# A nanobody against the KH domain of Era

A glutamate stands out on one strand of this target, a negative charge with leucines and valines for neighbours and the end of a helix nearby. The target is the type-2 KH domain of the GTPase Era from Ehrlichia ruminantium, and the binder is a 113-residue nanobody. Every structure and every change in binding described here comes from computation, and none has been measured.

Target sequence: LRHELPYSLSVVTELVEEKEDNSLIIKQVIYVTKGSHKTIILGKKGEMVKKISMESKSDLENILQVKVHLFLFVKVRE

Starting nanobody: EVQLVESGGGVVQPGGSLRLSCVASRISSFSFAAAWYRQTPGNQRDWLATIVSSGFKNYADSVKGRFTVSRDNAKNTVYLQMNSLRPEDTALYYCRDGLGDYWGQGTLVTVSS

Backbone model:
Amino acid sequence: LRHELPYSLSVVTELVEEKEDNSLIIKQVIYVTKGSHKTIILGKKGEMVKKISMESKSDLENILQVKVHLFLFVKVRE
Amino acid sequence: EVQLVESGGGVVQPGGSLRLSCVASRISSFSFAAAWYRQTPGNQRDWLATIVSSGFKNYADSVKGRFTVSRDNAKNTVYLQMNSLRPEDTALYYCRDGLGDYWGQGTLVTVSS
Repeated sequence: LRHELPYSLSVVTELVEEKEDNSLIIKQVIYVTKGSHKTIILGKKGEMVKKISMESKSDLENILQVKVHLFLFVKVRE
Repeated sequence: EVQLVESGGGVVQPGGSLRLSCVASRISSFSFAAAWYRQTPGNQRDWLATIVSSGFKNYADSVKGRFTVSRDNAKNTVYLQMNSLRPEDTALYYCRDGLGDYWGQGTLVTVSS
């Protein structure tokens, strides 16, 4: 996840849950300090954050060797 | 920045045991997941085990039943307990942080008589 981000950002994992099929549900939040950074991370119609989410899911699945359902959010934190 | 340091490698006879440690240099290091890999000369790194903060653990078939992964959150440390070691377990062993693309330098395990 970190190497897919264009900026120095805070990432917090808020939920990790195992499903009965041995896949993981992971909720992560990207915190940015400015609304302009949030707009950049989201991209046009959310296309950027969707790409980041797909690449991060693939990285997690490769690193951990388990299927991952990734929920990725972007929030502004002053 | 996160730095990972593996330790606990050494020379051991077949059938022996070793416990590897992986310590993160920063407070936030293993907050949700870590994994162990190993590498023999001329080959890619092979995944061995994963541990997640939920308690989830998974193992490669080649080590299942012989290796156990565990974590100590107070020490920012993940362990790999290796039992019933075989000569084919000889390799450089690495840990990896699930949040970042960080590798340690590795710790060498040699299994020979």

Numbering runs sequentially along each chain and follows no antibody scheme. The glutamate is the target's E18, in a stretch of strand from T13 to K19. A second strand carries L24, I26 and Q28, and the helix carries L60, I63 and L64 before giving way to a loop at Q65 and V66. Edits are always to the binder, and each trial starts from the running best, at first the starting design, which has no reliable pose on the target.

## The binder's loops and the target's strands

Trial 1 is L99V, in CDR3, and predicted binding moves in neither direction. Valine keeps the position hydrophobic with a shorter reach. Neither version settles into a credible complex, so there are no contacts to compare, and the edit is dropped.

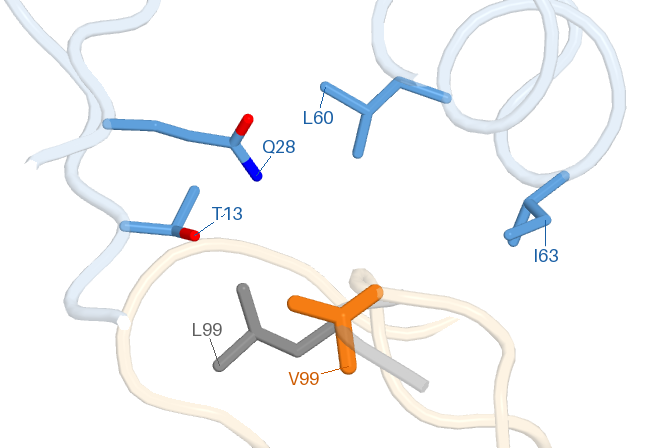
L99V near target T13, Q28, L60 and I63, with the old side chain gray, the new one orange and the target's residues blue. Dashes in these pictures mark polar contacts in a single prediction; the discussion ignores those that don't recur across predictions.

When trial 2 introduces F32V into CDR1, predicted binding declines. A broad aromatic ring gives way to a small branched side chain, which may leave too little hydrophobic surface. With both poses uncertain, no contact can confirm that, and F32 stays.

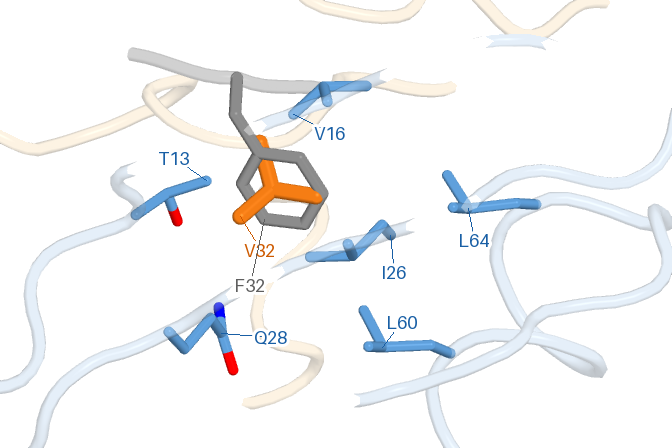
F32V with target T13, V16, I26, Q28, L60 and L64.

Trial 3 makes G55H in CDR2, and relative to the running best it is predicted to bind better. A well-defined complex now appears, though the histidine itself only grazes the target's E18. So light a touch hardly explains the gain; perhaps replacing a flexible glycine also narrows the shapes CDR2 can adopt. This variant becomes the running best.

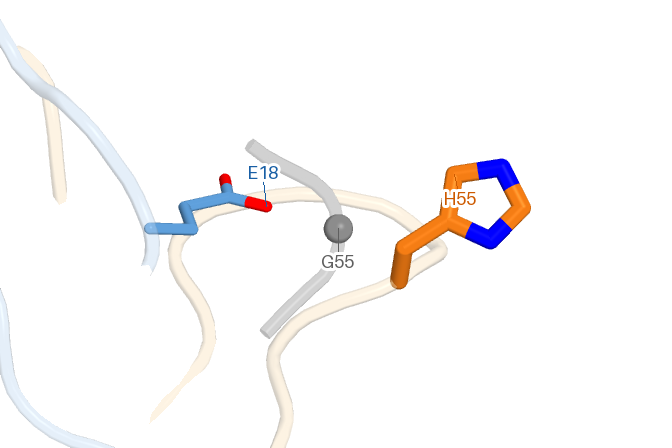
G55H beside target E18, with the old binder laid onto the new pose.

What trial 4, F32L/F56L/R96Q/D101N, does to predicted binding is reduce it sharply. In the running best, F32 lies against the target's V16 and I26, while F56 spreads over E18, N22, S23, L24 and V66. In CDR3, R96 rests on the target's I63 and D101 hydrogen-bonds to its H3. The variant gives up both rings and both charges and can no longer be placed reliably, with no way to apportion the blame.

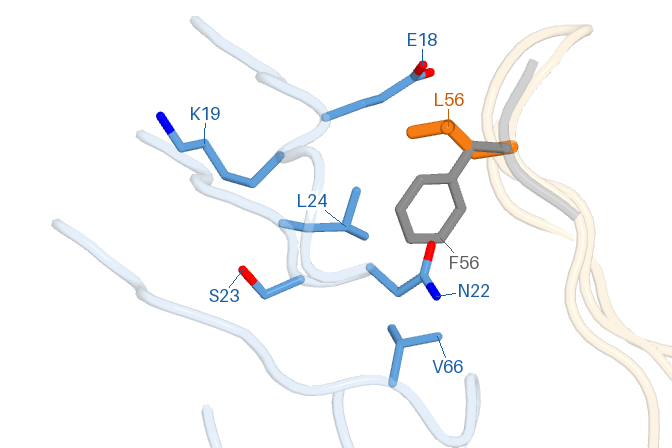
F56L among target E18, K19, N22, S23, L24 and V66, with the variant laid onto the earlier design's pose.

In trial 5, the S29R/F32I/V52I/S53N variant's predicted affinity falls steeply. The binder's S29 has no lasting contact to lose, but F32 covers the target's V16 and I26, V52 sits against E18 and L24, and S53 hydrogen-bonds to E18. Longer side chains at 52 and 53 could disturb that fit, or the missing ring could be responsible. The variant has no dependable pose to settle the matter and is discarded.

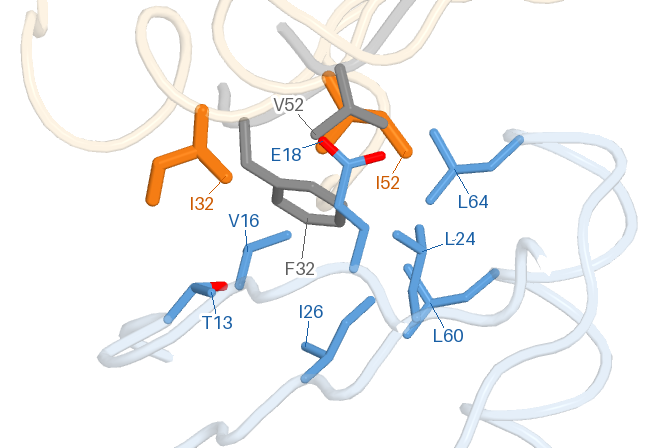
F32I and V52I with target T13, V16, E18, L24, I26, L60 and L64.

Trial 6, V52A/S53R/S54Q/F56V, all in CDR2, comes out as a better binder by prediction. Before, S53 makes a side-chain hydrogen bond to the target's E18 and S54 has no consistent partner. Now R53, Q54, H55 and V56 all hydrogen-bond to E18 through their backbone, and Q54 and H55 also lie against it. A52 keeps E18 but lets go of L24, and V56 keeps E18, N22 and L24 while releasing S23 and V66.

Backbone amides lining a turn make a good cradle for a carboxylate, and the smaller side chains at 52 and 56 may let the loop close around it. Notice that the arginine is not modelled in a salt bridge with E18. The credit belongs to the set, and all four edits are carried forward.

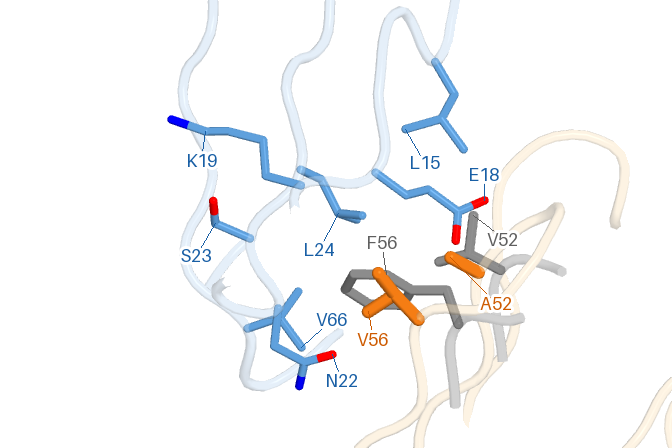
F56V and V52A with target L15, E18, K19, N22, S23, L24 and V66.

## Around the helix end and the glutamate

For trial 7, A52V/R96Y/D97M/G100F, the predicted direction is far downward. A52 sits against the target's E18, R96 leans on I63, and D97 and G100 just brush that same isoleucine. The variant puts three large, uncharged side chains into CDR3 and loses its defined pose. Crowding at the helix is plausible, though valine, which earlier designs carry at 52, might also fit poorly in the remodelled CDR2.

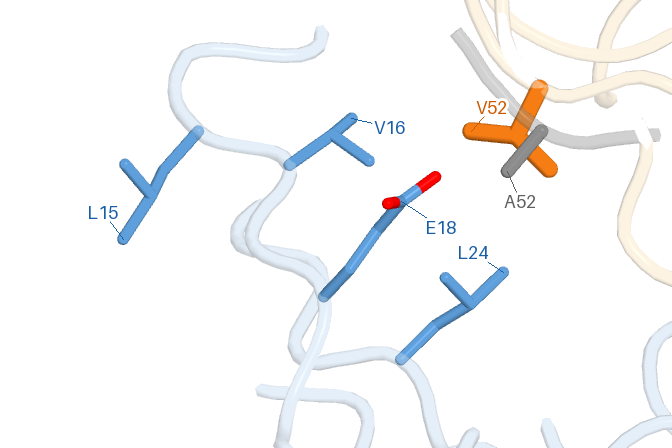
A52V with target L15, V16, E18 and L24.

When A33E enters CDR1 in trial 8, predicted binding drops heavily. The alanine's methyl group rests on the target's L64, with L24 and V66 close by, and with glutamate no convincing complex remains. The likely reason is that a carboxylate pressed among these hydrocarbon side chains would shed its water and find no polar partner in return. Alanine stays.

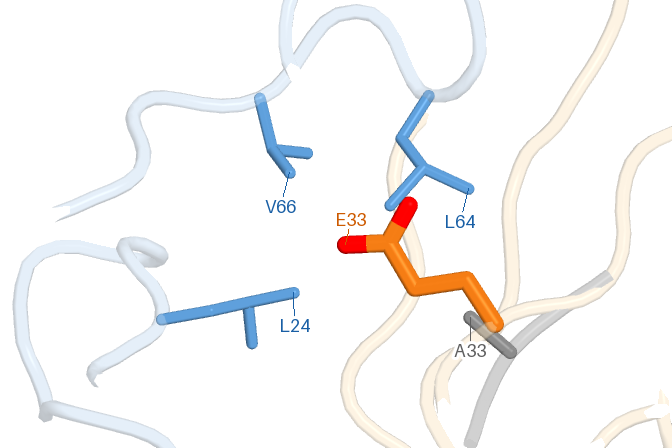
A33E near target L24, L64 and V66, with the variant laid onto the earlier design's pose.

Trial 9 is H55N, which is expected to bind far worse than the running best. H55 gives the target's E18 a backbone hydrogen bond and lies alongside it, whereas the asparagine variant has no trustworthy pose. Asparagine has the same backbone amide to offer, so the histidine side chain appears to matter, through its packing or its influence on the turn. Simply being polar, or larger than glycine, does not seem to be enough.

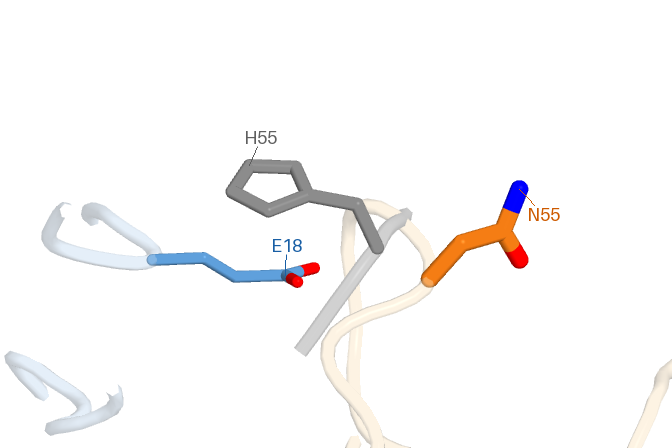
H55N beside target E18, with the variant laid onto the earlier design's pose.

The effect of T50L/G100L in trial 10 is a large reduction in predicted binding. T50, in CDR2, both touches the target's L64 and hydrogen-bonds to its backbone, a useful arrangement where a helix ends and leaves carbonyls exposed. Leucine has no hydroxyl for that bond, and a second leucine adds bulk where G100 only skims I63. Either could account for the pose becoming uncertain, and neither is kept.

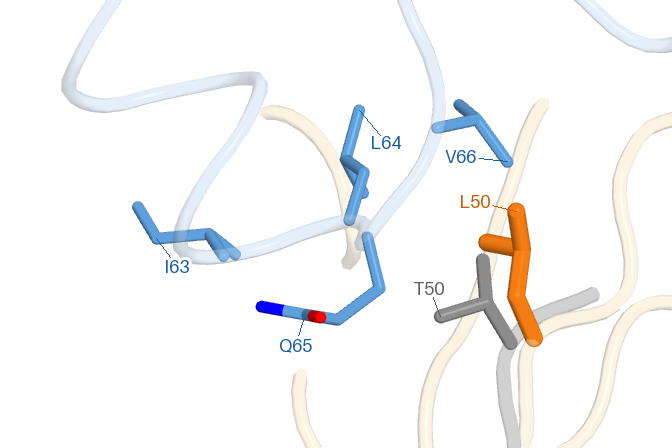
T50L with target I63, L64, Q65 and V66.

In trial 11, the N58T variant's predicted affinity is essentially maintained. N58, in CDR2, hydrogen-bonds to the backbone of the target's Q65; threonine gives up that bond and settles against V66. A polar contact seems to be traded for a hydrophobic one of similar worth. With no gain, the running best keeps N58.

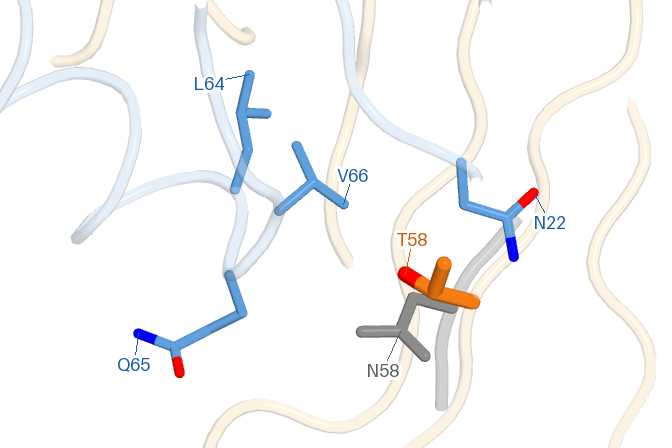
N58T with target N22, L64, Q65 and V66.

## Along the strands

Trial 12, F32L/T50L/R53Y/L99Y, registers as a much worse binder in the prediction. In the running best, F32 now lies on the target's L15 and I26, L99 on T13, T50 holds the backbone of L64, and R53 bonds to E18. The edits disturb strands, helix end and glutamate at once, and no clear pose survives. T50L features in a second large loss, but again in company.

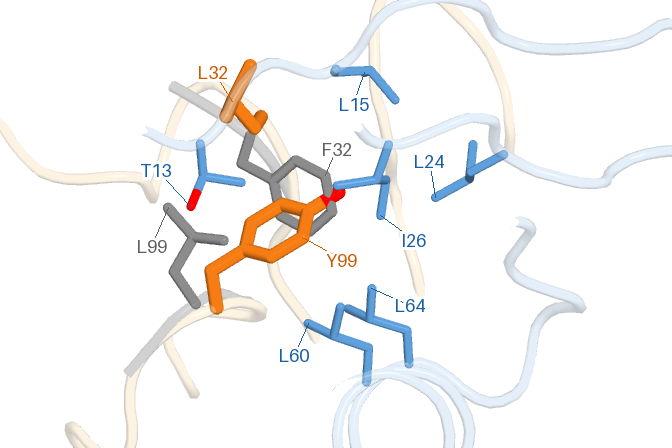
L99Y and F32L with target T13, L15, L24, I26, L60 and L64, the variant laid onto the earlier design's pose.

Trial 13 restores two starting residues with R53S/H55G, and predicted binding heads steeply down. Both positions bond to the target's E18 through backbone atoms that serine and glycine also possess, yet the complex is no longer well defined. Glycine may leave the turn too loose, as well as removing the ring that lies against E18. That agrees with trial 3, although R53S may contribute.

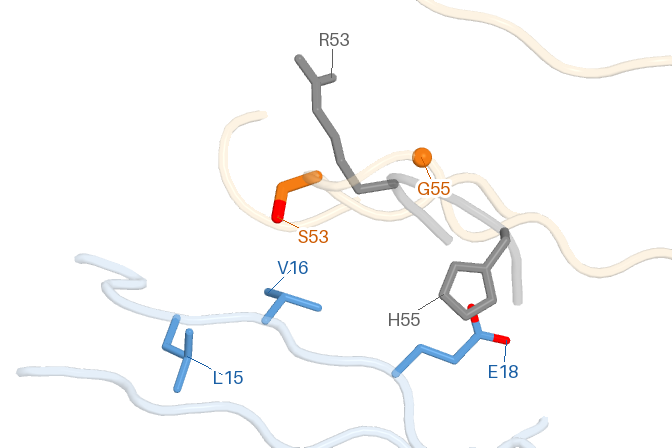
R53S and H55G with target L15, V16 and E18.

With F32L/H55G introduced in trial 14, predicted binding again declines severely. The variant gives up the phenyl ring on the target's L15 and I26 and the imidazole on E18, and its placement becomes unreliable. Losing the histidine could be sufficient, so this says little about leucine at 32. Both rings remain in the running best.

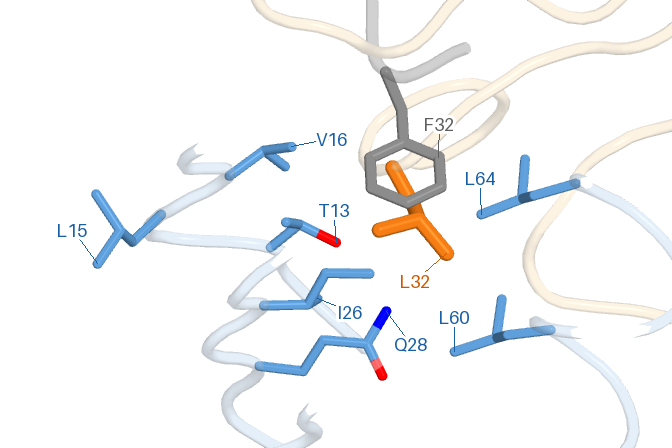
F32L with target T13, L15, V16, I26, Q28, L60 and L64.

Trial 15, R53S/Q54S/H55R/V56F, is computed to bind much worse than the running best. It replaces every residue whose backbone cradles the target's E18, including V56, which also lies on N22 and L24. Three positions revert to their starting identity and 55 becomes arginine, leaving no credible pose. A positive charge at 55 does not rescue this loop, which suggests that its shape counts for more than charge matching.

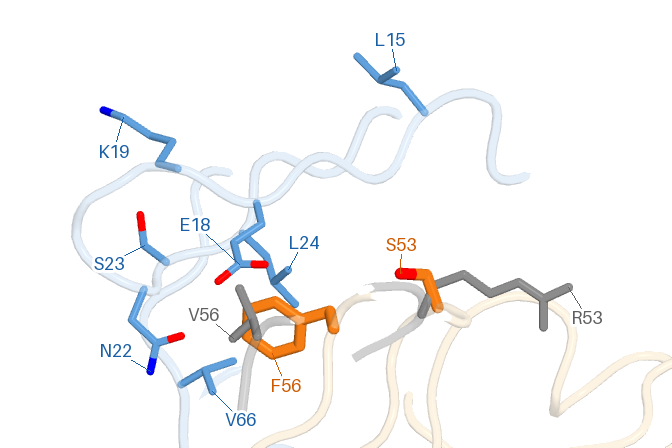
V56F and R53S with target L15, E18, K19, N22, S23, L24 and V66.

What K57R does in trial 16 is improve predicted binding. Lysine and arginine make the same backbone hydrogen bond from CDR2 to the target's N22, so the contacts at 57 do not explain the result. The difference appears two residues away, where H55 gains a hydrogen bond to the backbone of the target's K19. Arginine may help indirectly by adjusting how the loop sits, and it joins the running best.

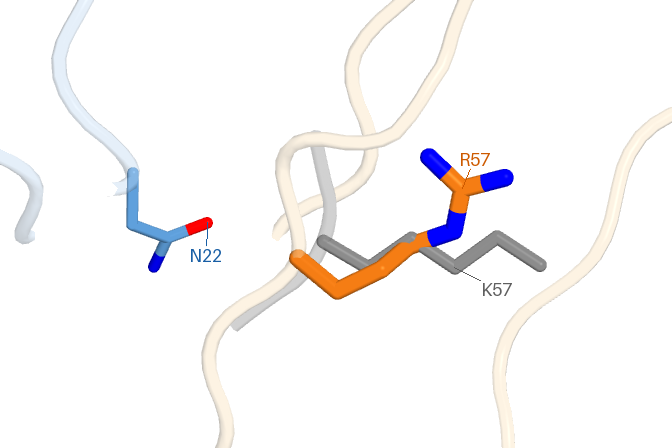
K57R beside target N22.

In trial 17, the S31L/A33V variant's predicted affinity increases. In CDR1, S31 has no persistent contact, whereas leucine reaches the target's T13 and L15. Valine at 33 keeps the alanine's contact with L64 and extends to L24, and in CDR3, L99 picks up I26. Both edits add hydrocarbon against a largely nonpolar surface, which fits the poor showing of glutamate at 33. Their separate shares are unknown, and both are kept.

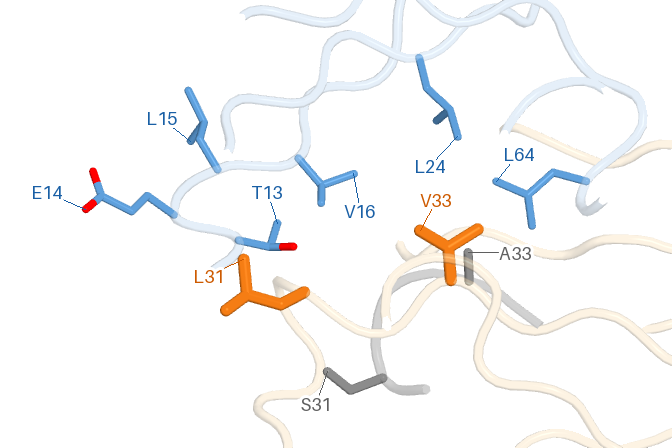
A33V and S31L with target T13, E14, L15, V16, L24 and L64.

## The whole interface

The best design overall is the one from trial 17, carrying S31L/A33V/V52A/S53R/S54Q/G55H/F56V/K57R. It is predicted to bind far better than the start, with a confidently modelled interface.

Final nanobody: EVQLVESGGGVVQPGGSLRLSCVASRISSFLFVAAWYRQTPGNQRDWLATIARQHVRNYADSVKGRFTVSRDNAKNTVYLQMNSLRPEDTALYYCRDGLGDYWGQGTLVTVSS

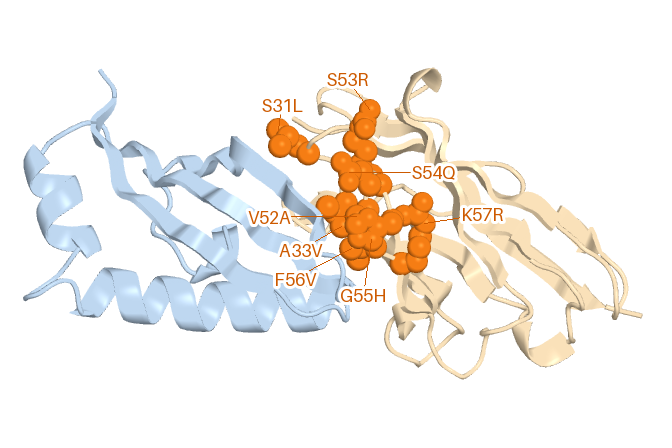
The final complex, with the target pale blue, the binder pale orange and side chains that differ from the start shown as orange spheres.

The predictions favor, first, a CDR2 turn that wraps the target's E18 with the backbone of residues 53 to 56. Histidine at 55 has the clearest support, since it gains over glycine and asparagine cannot replace it. Small side chains at 52 and 56 work as a set with R53 and Q54, and arginine is preferred to lysine at 57, whose backbone holds the target's N22.

On the strands, they favor aliphatic side chains: binder L31 on T13 and L15, V33 bridging L24 and the helix's L64, and L99 on I26. F32 is not among the final contacts, but every variant that replaces it does worse, so it is prudent to keep.

At the helix end, the modelled binder offers polar side chains to the target's backbone, with framework Y37 bonding to I63, T50 to L64 and N58 to Q65, where threonine does about as well by touching V66. Framework W47 lies on the target's Q65 and R96 on its I63. The predictions argue most directly against a negative charge at 33 and against giving up histidine at 55, and more tentatively, since those edits come in groups, against losing the hydroxyl at 50 or loading CDR3 with bulky side chains.